User: The target is an acylphosphatase from Evansella, and the binder is a nanobody, numbered sequentially along its chain.

Target sequence: MVRYKGVVEGRVQGVGFRYFTKQLALEAELTGWVKNTPEGTVEFEVQGNRSAVRSFMRKIQQAKYPAKVTNLSLKNIHPLNNETKFKIIYT

Starting nanobody: QVQLQESGGGLVQPGGSLRLSCAASGSSVSNYANGWYRQAPGKQRELVAAIYSPVFRRYADSVKGRFTISRDNAKNTVYLQMNSLKPEDTAVYYCTALGEGPSGPYWGQGTQVTVSS

A model of the two together, with the target as the first chain:
């Protein structure tokens, strides 16, 4: 069980990237959240099996047009207990 | 909230085409990411195609170049155009609507597609 905070830079707002992120997380049975930031980036936290999280982060970086990921900043953080959902949040 | 009803399935020969429709009610399809999943007998359900915005679509490798997902907001309907069908495309096809909240997607009841000589 691992948890990461990520900040995604590029053309990632207004193109459906948060839904793409949520669907990838659900396919891999990961929990957490994703949001747009006022700075024009996308921020997420993702938690689950180590190899599934690694695969998720790779797929995020490989997002195809019209999305374009130019940078992904990651930080390993402490896992939460009893998180069962993945959601898109605001603010 | 949103209810989904698939139609357009049936029996088709290899190399043929079908267009699946997914009529939505109770909410606009534009409020969701939409998708098509399929499940063949004895197999796990798999994503076939998804539409995340008017300009952002994703396809399974096995259907890329043959299938096209689209949606028509005026008709509140999601489509899957399936061309060059193969026997391995035989499955029940499910339409989905994925919202922003913590819940997983809403599902239709499914439509059978059978590709056989």
């Amino acid at each position: 069980m691992v948890r990461y905070k990520g900040v995604v830079e590029g053309r990632v707002q207004g193109v459906g990237f948060r839904y793409f992120t949520k669907q990838l997380a659900l396919e891999a049975e990961l929990t957490g959240w994703v949001k747009n930031t006022p700075e024009g980036t996308v921020e997420f936290e993702v938690q689950g099996n180590r190899s599934a999280v690694r695969s998720f982060m790779r797929k995020i970086q490989q997002a195809k047009y019209p999305a374009k990921v130019t940078n992904l900043s990651l930080k390993n953080i402490h896992p939460l207990n009893n998180e069962t959902k993945f959601k898109i949040i605001y603010t | 909230q949103v209810q989904l009803q698939e139609s357009g399935g049936g029996l088709v020969q290899p190399g043929g085409s079908l267009r699946l429709s997914c009529a939505a009610s109770g909410s606009s399809v534009s409020n969701y990411a939409n998708g098509w999943y399929r499940q063949a007998p004895g197999k796990q359900r798999e994503l076939v195609a998804a539409i995340y915005s008017p300009v952002f679509r994703r396809y399974a490798d096995s259907v890329k170049g043959r299938f096209t997902i689209s949606r028509d907001n005026a008709k509140n309907t999601v489509y899957l155009q399936m061309n060059s069908l193969k026997p391995e495309d035989t499955a029940v096809y499910y339409c989905t609507a994925l919202g922003e909240g913590p819940s997983g997607p809403y599902w239709g009841q499914g439509t059978q597609v059978t590709v056989s000589s």

Model: Every structure and outcome here is a computed prediction, not a laboratory measurement.

User: What does Gly99Arg do in the binder's CDR3?

Model: Gly99 hydrogen-bonds through its backbone to target Lys22. With arginine, predicted binding is essentially unchanged, so the starting design remains the parent sequence. The backbone bond persists, and the long side chain appears to add nothing useful.

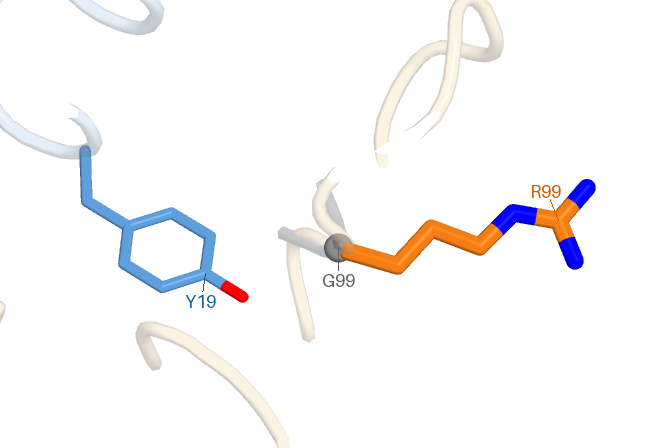
Gly99Arg is shown near target Tyr19, with the old residue in gray, the new one in orange and the target in blue. The close-ups each come from a single predicted structure, whose polar contacts are dashed; some don't hold up in repeat predictions, and the text doesn't count them.

User: What about Arg58Ser with Gly104Ala?

Model: Arg58 in CDR2 lies against target Phe20 and forms a salt bridge with target Glu27, though it is also near the target's positive Lys59. Gly104 in CDR3 grazes target Leu26. This candidate is predicted to bind far more weakly and is dropped. It has no reliable docked arrangement. Losing the salt bridge is a plausible cause, but either replacement could contribute.

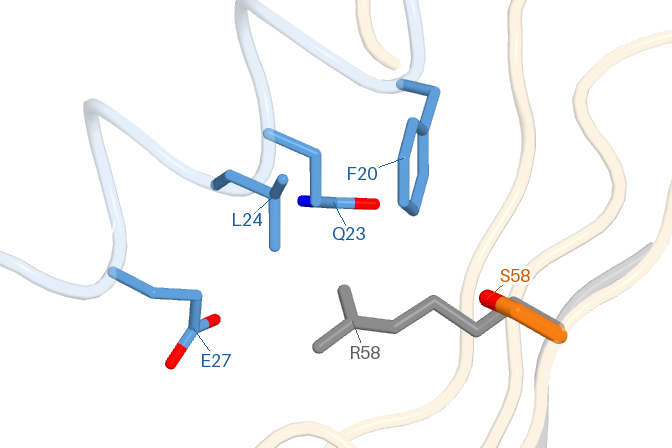
Arg58Ser is shown with target Phe20, Gln23, Leu24 and Glu27.

User: How does Tyr52Thr with Gly101Asn compare?

Model: Tyr52 in CDR2 nestles among target Gly16, Tyr19, Phe20 and Gln23, hydrogen-bonding to the last. The backbone of Gly101 in CDR3 bonds to target Lys22. Much weaker binding is predicted, and the parent sequence stands. The nanobody's placement becomes uncertain, perhaps because threonine cannot cover the surface the ring does, or because the loop needs glycine's flexibility.

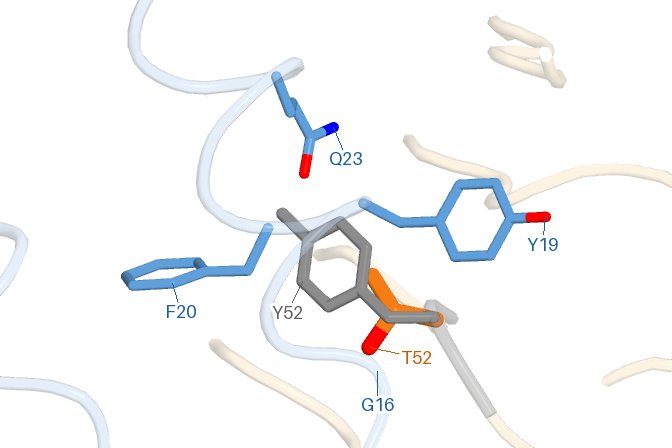
Tyr52Thr is shown with target Gly16, Tyr19, Phe20 and Gln23.

User: What happens with Pro102Thr?

Model: Pro102 in CDR3 rests against Lys85 and Lys87 on a target strand. The candidate is predicted to bind more tightly and becomes the parent sequence. Threonine keeps both contacts, the backbone bond to target Ile88 shifts from binder Glu100 to Gly101, and framework Tyr37 gains a hydrogen bond to target Glu27. Removing proline's rigid ring may let the loop settle better along the strand.

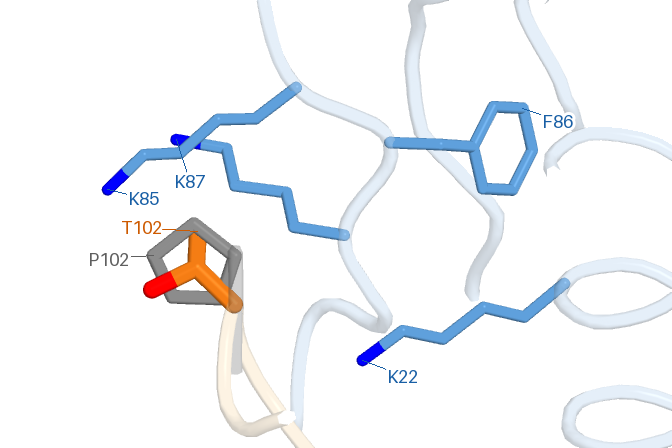
Pro102Thr is shown with target Lys22, Lys85, Phe86 and Lys87.

User: And Arg58Tyr with Pro105Asn?

Model: Arg58 still engages target Phe20 and Glu27, while Pro105 in CDR3 brushes target Leu26. The pair is predicted to bind more weakly and is not kept. Tyr58 finds no lasting contact, and Asn105 only skims target Gln23. A neutral ring cannot replace the charge pairing with Glu27, which probably accounts for some of the loss.

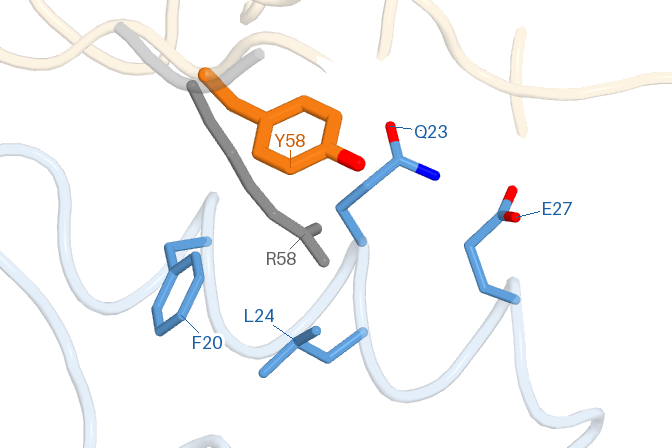
Arg58Tyr is shown with target Phe20, Gln23, Leu24 and Glu27.

User: What comes of Tyr52Leu with Leu98Trp?

Model: Tyr52 covers the target patch around Tyr19 and Phe20, and Leu98 in CDR3 meets Lys22, Gln23 and Leu26 on the same helix. Predicted binding falls sharply, so both are left behind. No dependable complex emerges. Leucine lacks tyrosine's flat face and hydroxyl, and tryptophan may crowd the helix, but their effects cannot be separated.

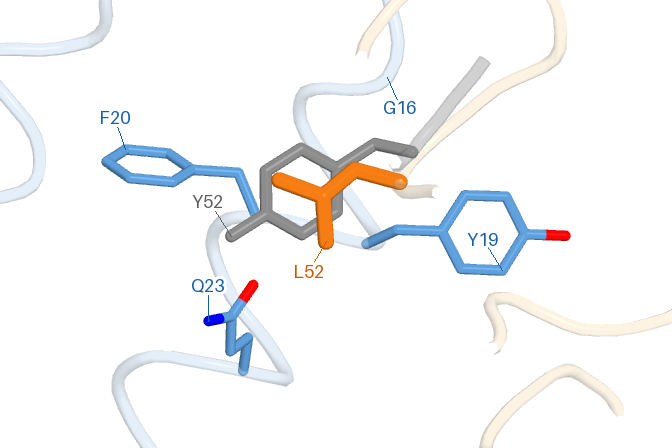
Tyr52Leu is shown with target Gly16, Tyr19, Phe20 and Gln23.

User: How about Tyr52Phe with Arg58Pro?

Model: Besides their packing, Tyr52 hydrogen-bonds to target Gln23 and Arg58 pairs with target Glu27. This candidate is expected to bind more weakly, leaving the parent sequence in place. Phe52 retains the ring's packing without the hydrogen bond, and Pro58 makes no stable contact. Binder Tyr37 now touches target Gln23, while binder Phe56 loses target Ala67. An aromatic ring seems sufficient for the packing at 52, but either missing polar interaction could be costly.

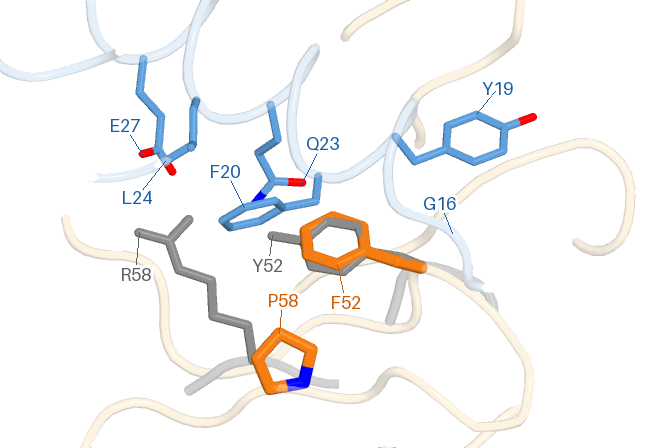
Tyr52Phe and Arg58Pro are shown with target Gly16, Tyr19, Phe20, Gln23, Leu24 and Glu27.

User: What do Gly101Ser and Ser103Gly do together?

Model: Both CDR3 residues bond through their backbones to target Lys22, and Gly101 also bonds to the backbone of target Ile88. The prediction is weaker binding, and neither is retained. Ser101 makes only glancing contacts, and Gly103 has no consistent partner. Binder Glu100 picks up bonds to target Lys22, Ile88 and Tyr90, while binder Tyr37 loses its bond to Glu27. Moving the glycine probably reshapes the loop unfavorably.

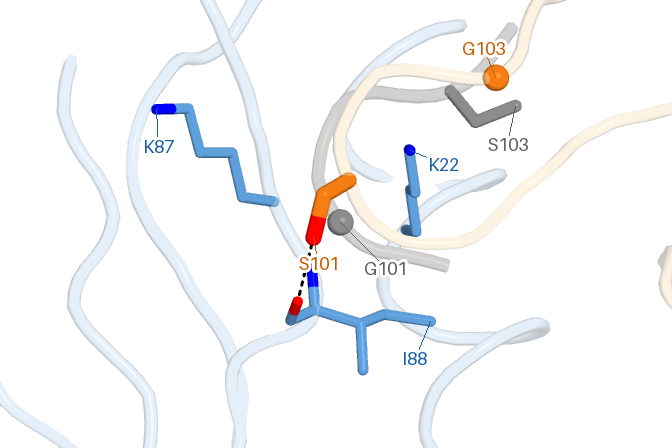
Gly101Ser and Ser103Gly are shown with target Lys22, Lys87 and Ile88.

User: What about Arg58Leu alone?

Model: Arg58 supplies both contact with target Phe20 and the salt bridge to target Glu27. With leucine, the nanobody is predicted to bind far more weakly, so arginine stays. Leu58 still touches Phe20 but cannot pair with Glu27, which suggests that hydrophobic contact is not enough here and the charge matters.

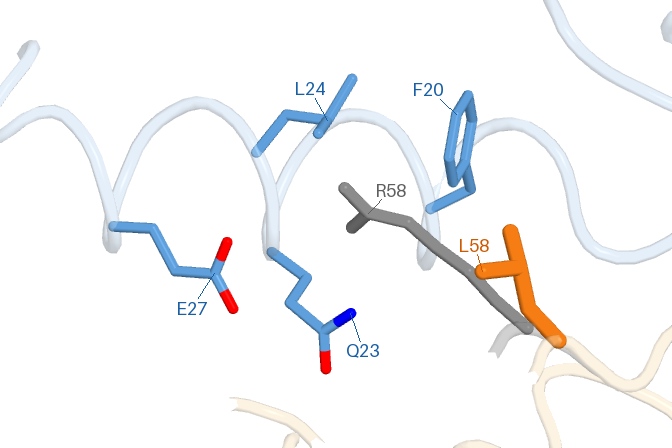
Arg58Leu is shown with target Phe20, Gln23, Leu24 and Glu27.

User: And Tyr52Arg with Ser103Ile?

Model: Tyr52 sits against the target's aromatic patch at Tyr19 and Phe20, and the Ser103 backbone bonds to target Lys22. Modelled binding is much weaker, and the candidate is set aside. Its position on the target is unresolved. A flexible, charged arginine may suit the patch poorly, and branched isoleucine may distort CDR3.

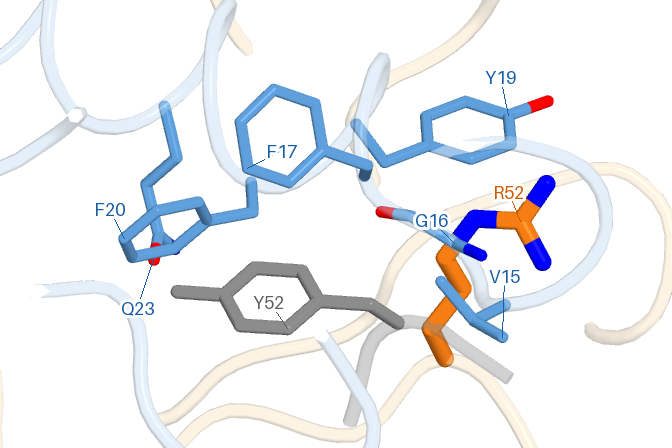
Tyr52Arg, overlaid on the parent sequence's pose, is shown with target Val15, Gly16, Phe17, Tyr19, Phe20 and Gln23.

User: How does Val55Ala with Pro105Leu fare?

Model: Val55 in CDR2 touches Pro66 in a target loop, and Pro105 just reaches target Leu26. Tighter binding is predicted, and both join the parent sequence. Ala55 keeps the Pro66 contact, while Leu105 brushes target Gln23. Binder Glu100 gains a hydrogen bond to target Tyr90, but binder Tyr37, Phe56 and Gly101 lose interactions with target Glu27, Val15 and Ile88, respectively. These contacts do not clearly explain the gain, and neither replacement can be credited alone.

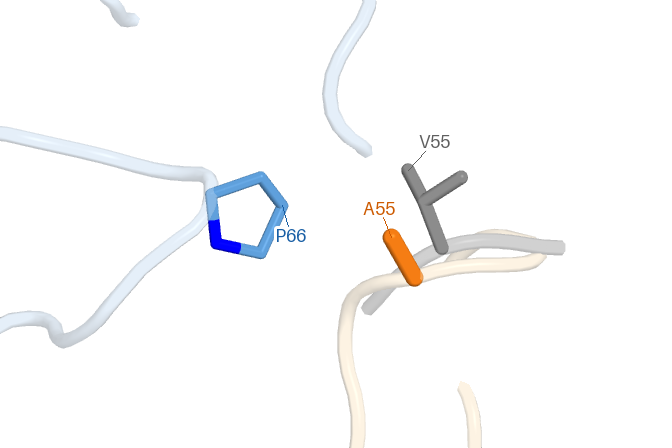
Val55Ala is shown with target Pro66.

User: What does Tyr32Ile do?

Model: Tyr32 in CDR1 makes only marginal contact with target Tyr19. The candidate is predicted to bind more weakly and is not carried forward. Ile32 has no persistent contact. Binder Leu98 gains target Tyr19, but binder Glu100 loses its packing against Tyr19 and Ile88, and framework Leu47 loses target Gln23. The tyrosine may therefore help position neighboring loops.

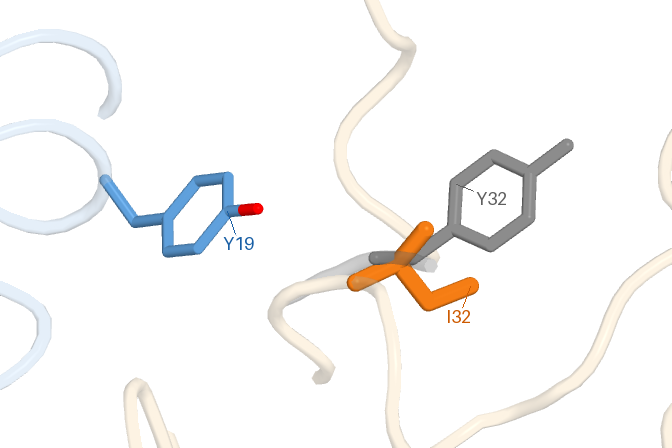
Tyr32Ile is shown with target Tyr19.

User: What about Glu100Met with Thr102Ser?

Model: Glu100 in CDR3 lies against target Tyr19, Ile88 and Tyr90, hydrogen-bonds to both tyrosines, and makes backbone bonds to target Lys22 and Ile88. Thr102 touches target Lys85 and Lys87. This candidate is predicted to bind more tightly and takes over as the parent sequence. Both new residues keep the same packing partners. The hydrogen bonds at 100 disappear, while binder Gly101 regains its backbone bond to Ile88. Methionine may suit this largely hydrophobic patch better than a charged group, although serine could also contribute.

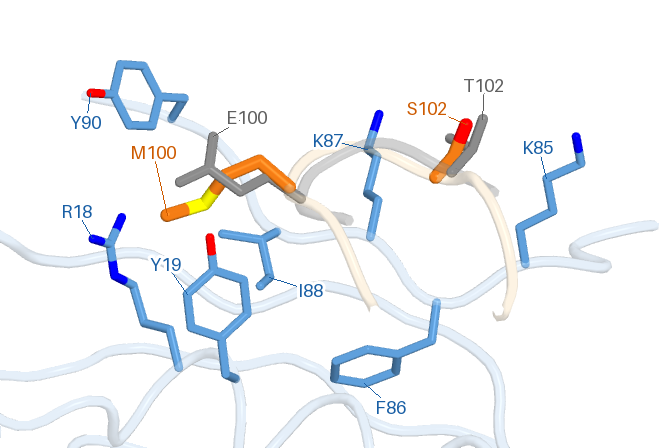
Glu100Met and Thr102Ser are shown with target Arg18, Tyr19, Lys85, Phe86, Lys87, Ile88 and Tyr90.

User: How does Ala33Leu with Gly99Asn compare?

Model: Ala33 in CDR1 sits against target Tyr19, and the Gly99 backbone bonds to target Lys22. A large loss of binding is predicted, so the parent sequence is unchanged. No trustworthy binding geometry is found. Since position 99 tolerates arginine in the starting design, crowding by Leu33 is the likelier cause, though it is not isolated here.

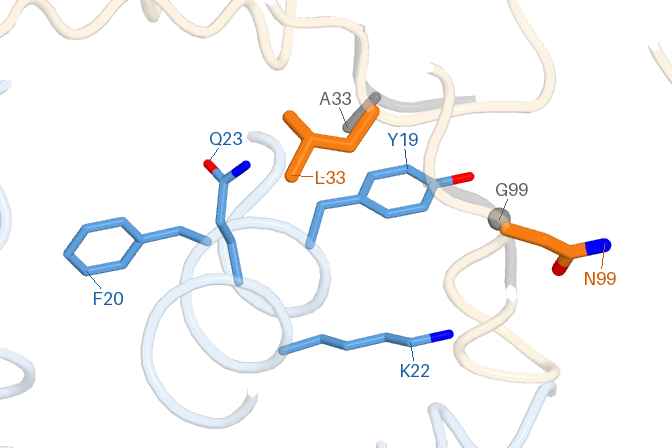
Gly99Asn and Ala33Leu, overlaid on the parent sequence's pose, are shown with target Tyr19, Phe20, Lys22 and Gln23.

User: And Phe56Asn with Gly104Thr?

Model: Phe56 in CDR2 spans target Gly16, Phe20, Pro66 and Ala67, while Gly104 lightly touches target Leu26. The pair is expected to bind far more weakly and is discarded. The docking is too uncertain to read contacts from. Small, polar asparagine probably cannot fill the ring's nonpolar site, and threonine may also constrain CDR3.

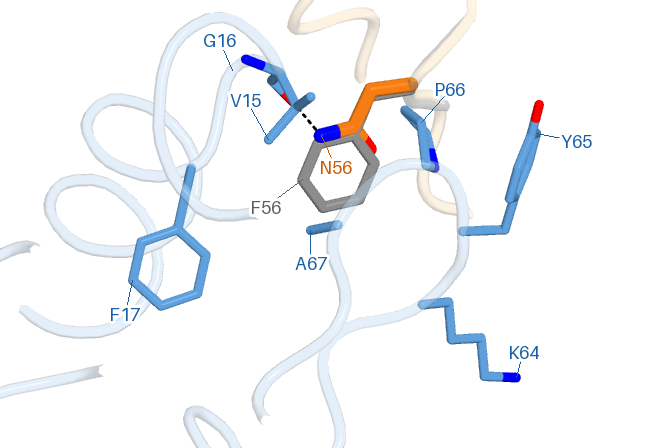
Phe56Asn is shown with target Val15, Gly16, Phe17, Lys64, Tyr65, Pro66 and Ala67.

User: What happens with Phe56Gln alone?

Model: Phe56 bridges the target's Phe20 and its Pro66 loop. With glutamine, predicted binding is far weaker, so phenylalanine stays. This single replacement leaves the complex poorly defined, supporting the idea that the site needs a large hydrophobic side chain.

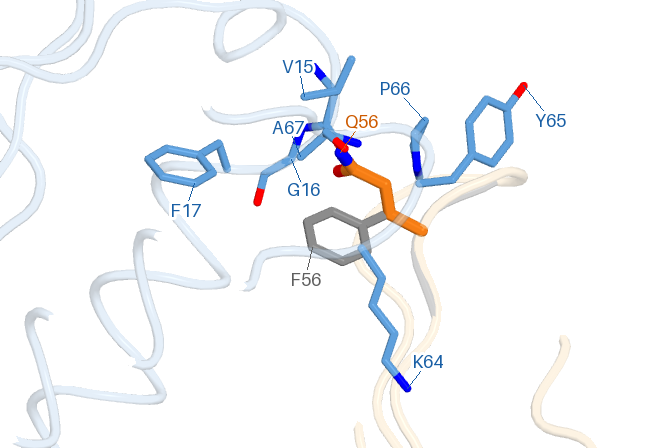
Phe56Gln, overlaid on the parent sequence's pose, is shown with target Val15, Gly16, Phe17, Lys64, Tyr65, Pro66 and Ala67.

User: What about Ala33Met?

Model: Ala33 meets target Tyr19 with only a methyl group for a side chain. The candidate is predicted to bind much more weakly and is dropped. Met33 still touches Tyr19, but binder Asn31 loses its backbone bond to that residue, and binder Leu47 loses target Gln23. The extra bulk probably pushes the surfaces apart, consistent with the Leu33 candidate.

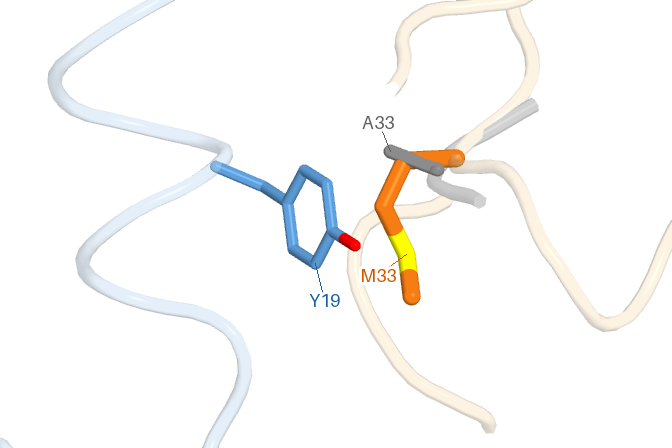
Ala33Met is shown with target Tyr19.

User: How does Leu98Lys fare?

Model: Leu98 now rests against target Lys22 and Gln23. Far weaker binding is predicted, and leucine is retained. The nanobody cannot be placed with any certainty. Lysine would put a positive charge beside Lys22 in place of a nonpolar contact, which may explain the result.

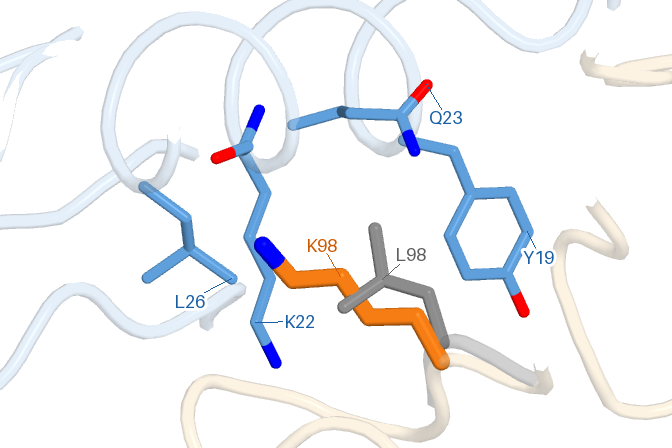
Leu98Lys, overlaid on the parent sequence's pose, is shown with target Tyr19, Lys22, Gln23 and Leu26.

User: Which design is best overall?

Model: It carries Val55Ala, Glu100Met, Pro102Ser (by way of threonine) and Pro105Leu. It is predicted to bind far more tightly than the starting nanobody, with a confidently modelled interface.

Final sequence: QVQLQESGGGLVQPGGSLRLSCAASGSSVSNYANGWYRQAPGKQRELVAAIYSPAFRRYADSVKGRFTISRDNAKNTVYLQMNSLKPEDTAVYYCTALGMGSSGLYWGQGTQVTVSS

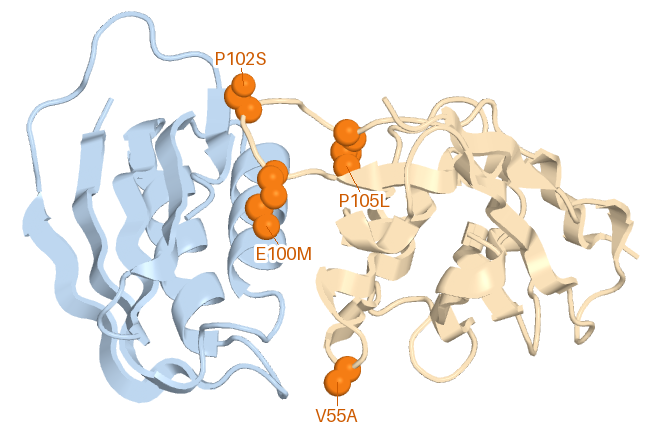
The final complex is shown with the target in pale blue, the binder in pale orange and the side chains that differ from the start as orange spheres.

User: What does this target want from a binder?

Model: The predictions favor a close fit around the target helix bearing Tyr19, Phe20, Lys22, Gln23 and Glu27. In the binder's CDR2, that means tyrosine at 52 for ring packing and a bond to Gln23, a hydrophobic ring at 56 between target Phe20 and Pro66, and arginine at 58 to pair with Glu27. CDR1 does best with tyrosine at 32 and a small alanine at 33.

In CDR3, they favor leucine at 98 and a loop whose backbone at 99, 101 and 103 can bond to target Lys22, with Gly101 also bonding to target Ile88. A small hydroxyl-bearing residue is preferred to proline at 102. Met100, Ala55 and Leu105 belong to the best design, but each is supported only as part of a pair.

The predictions argue against bulk at binder position 33, polar side chains at 56, loss of the positive charge at 58 and lysine at 98. On evidence from paired replacements only, they also disfavor removing the ring at 52 or the glycine at 101.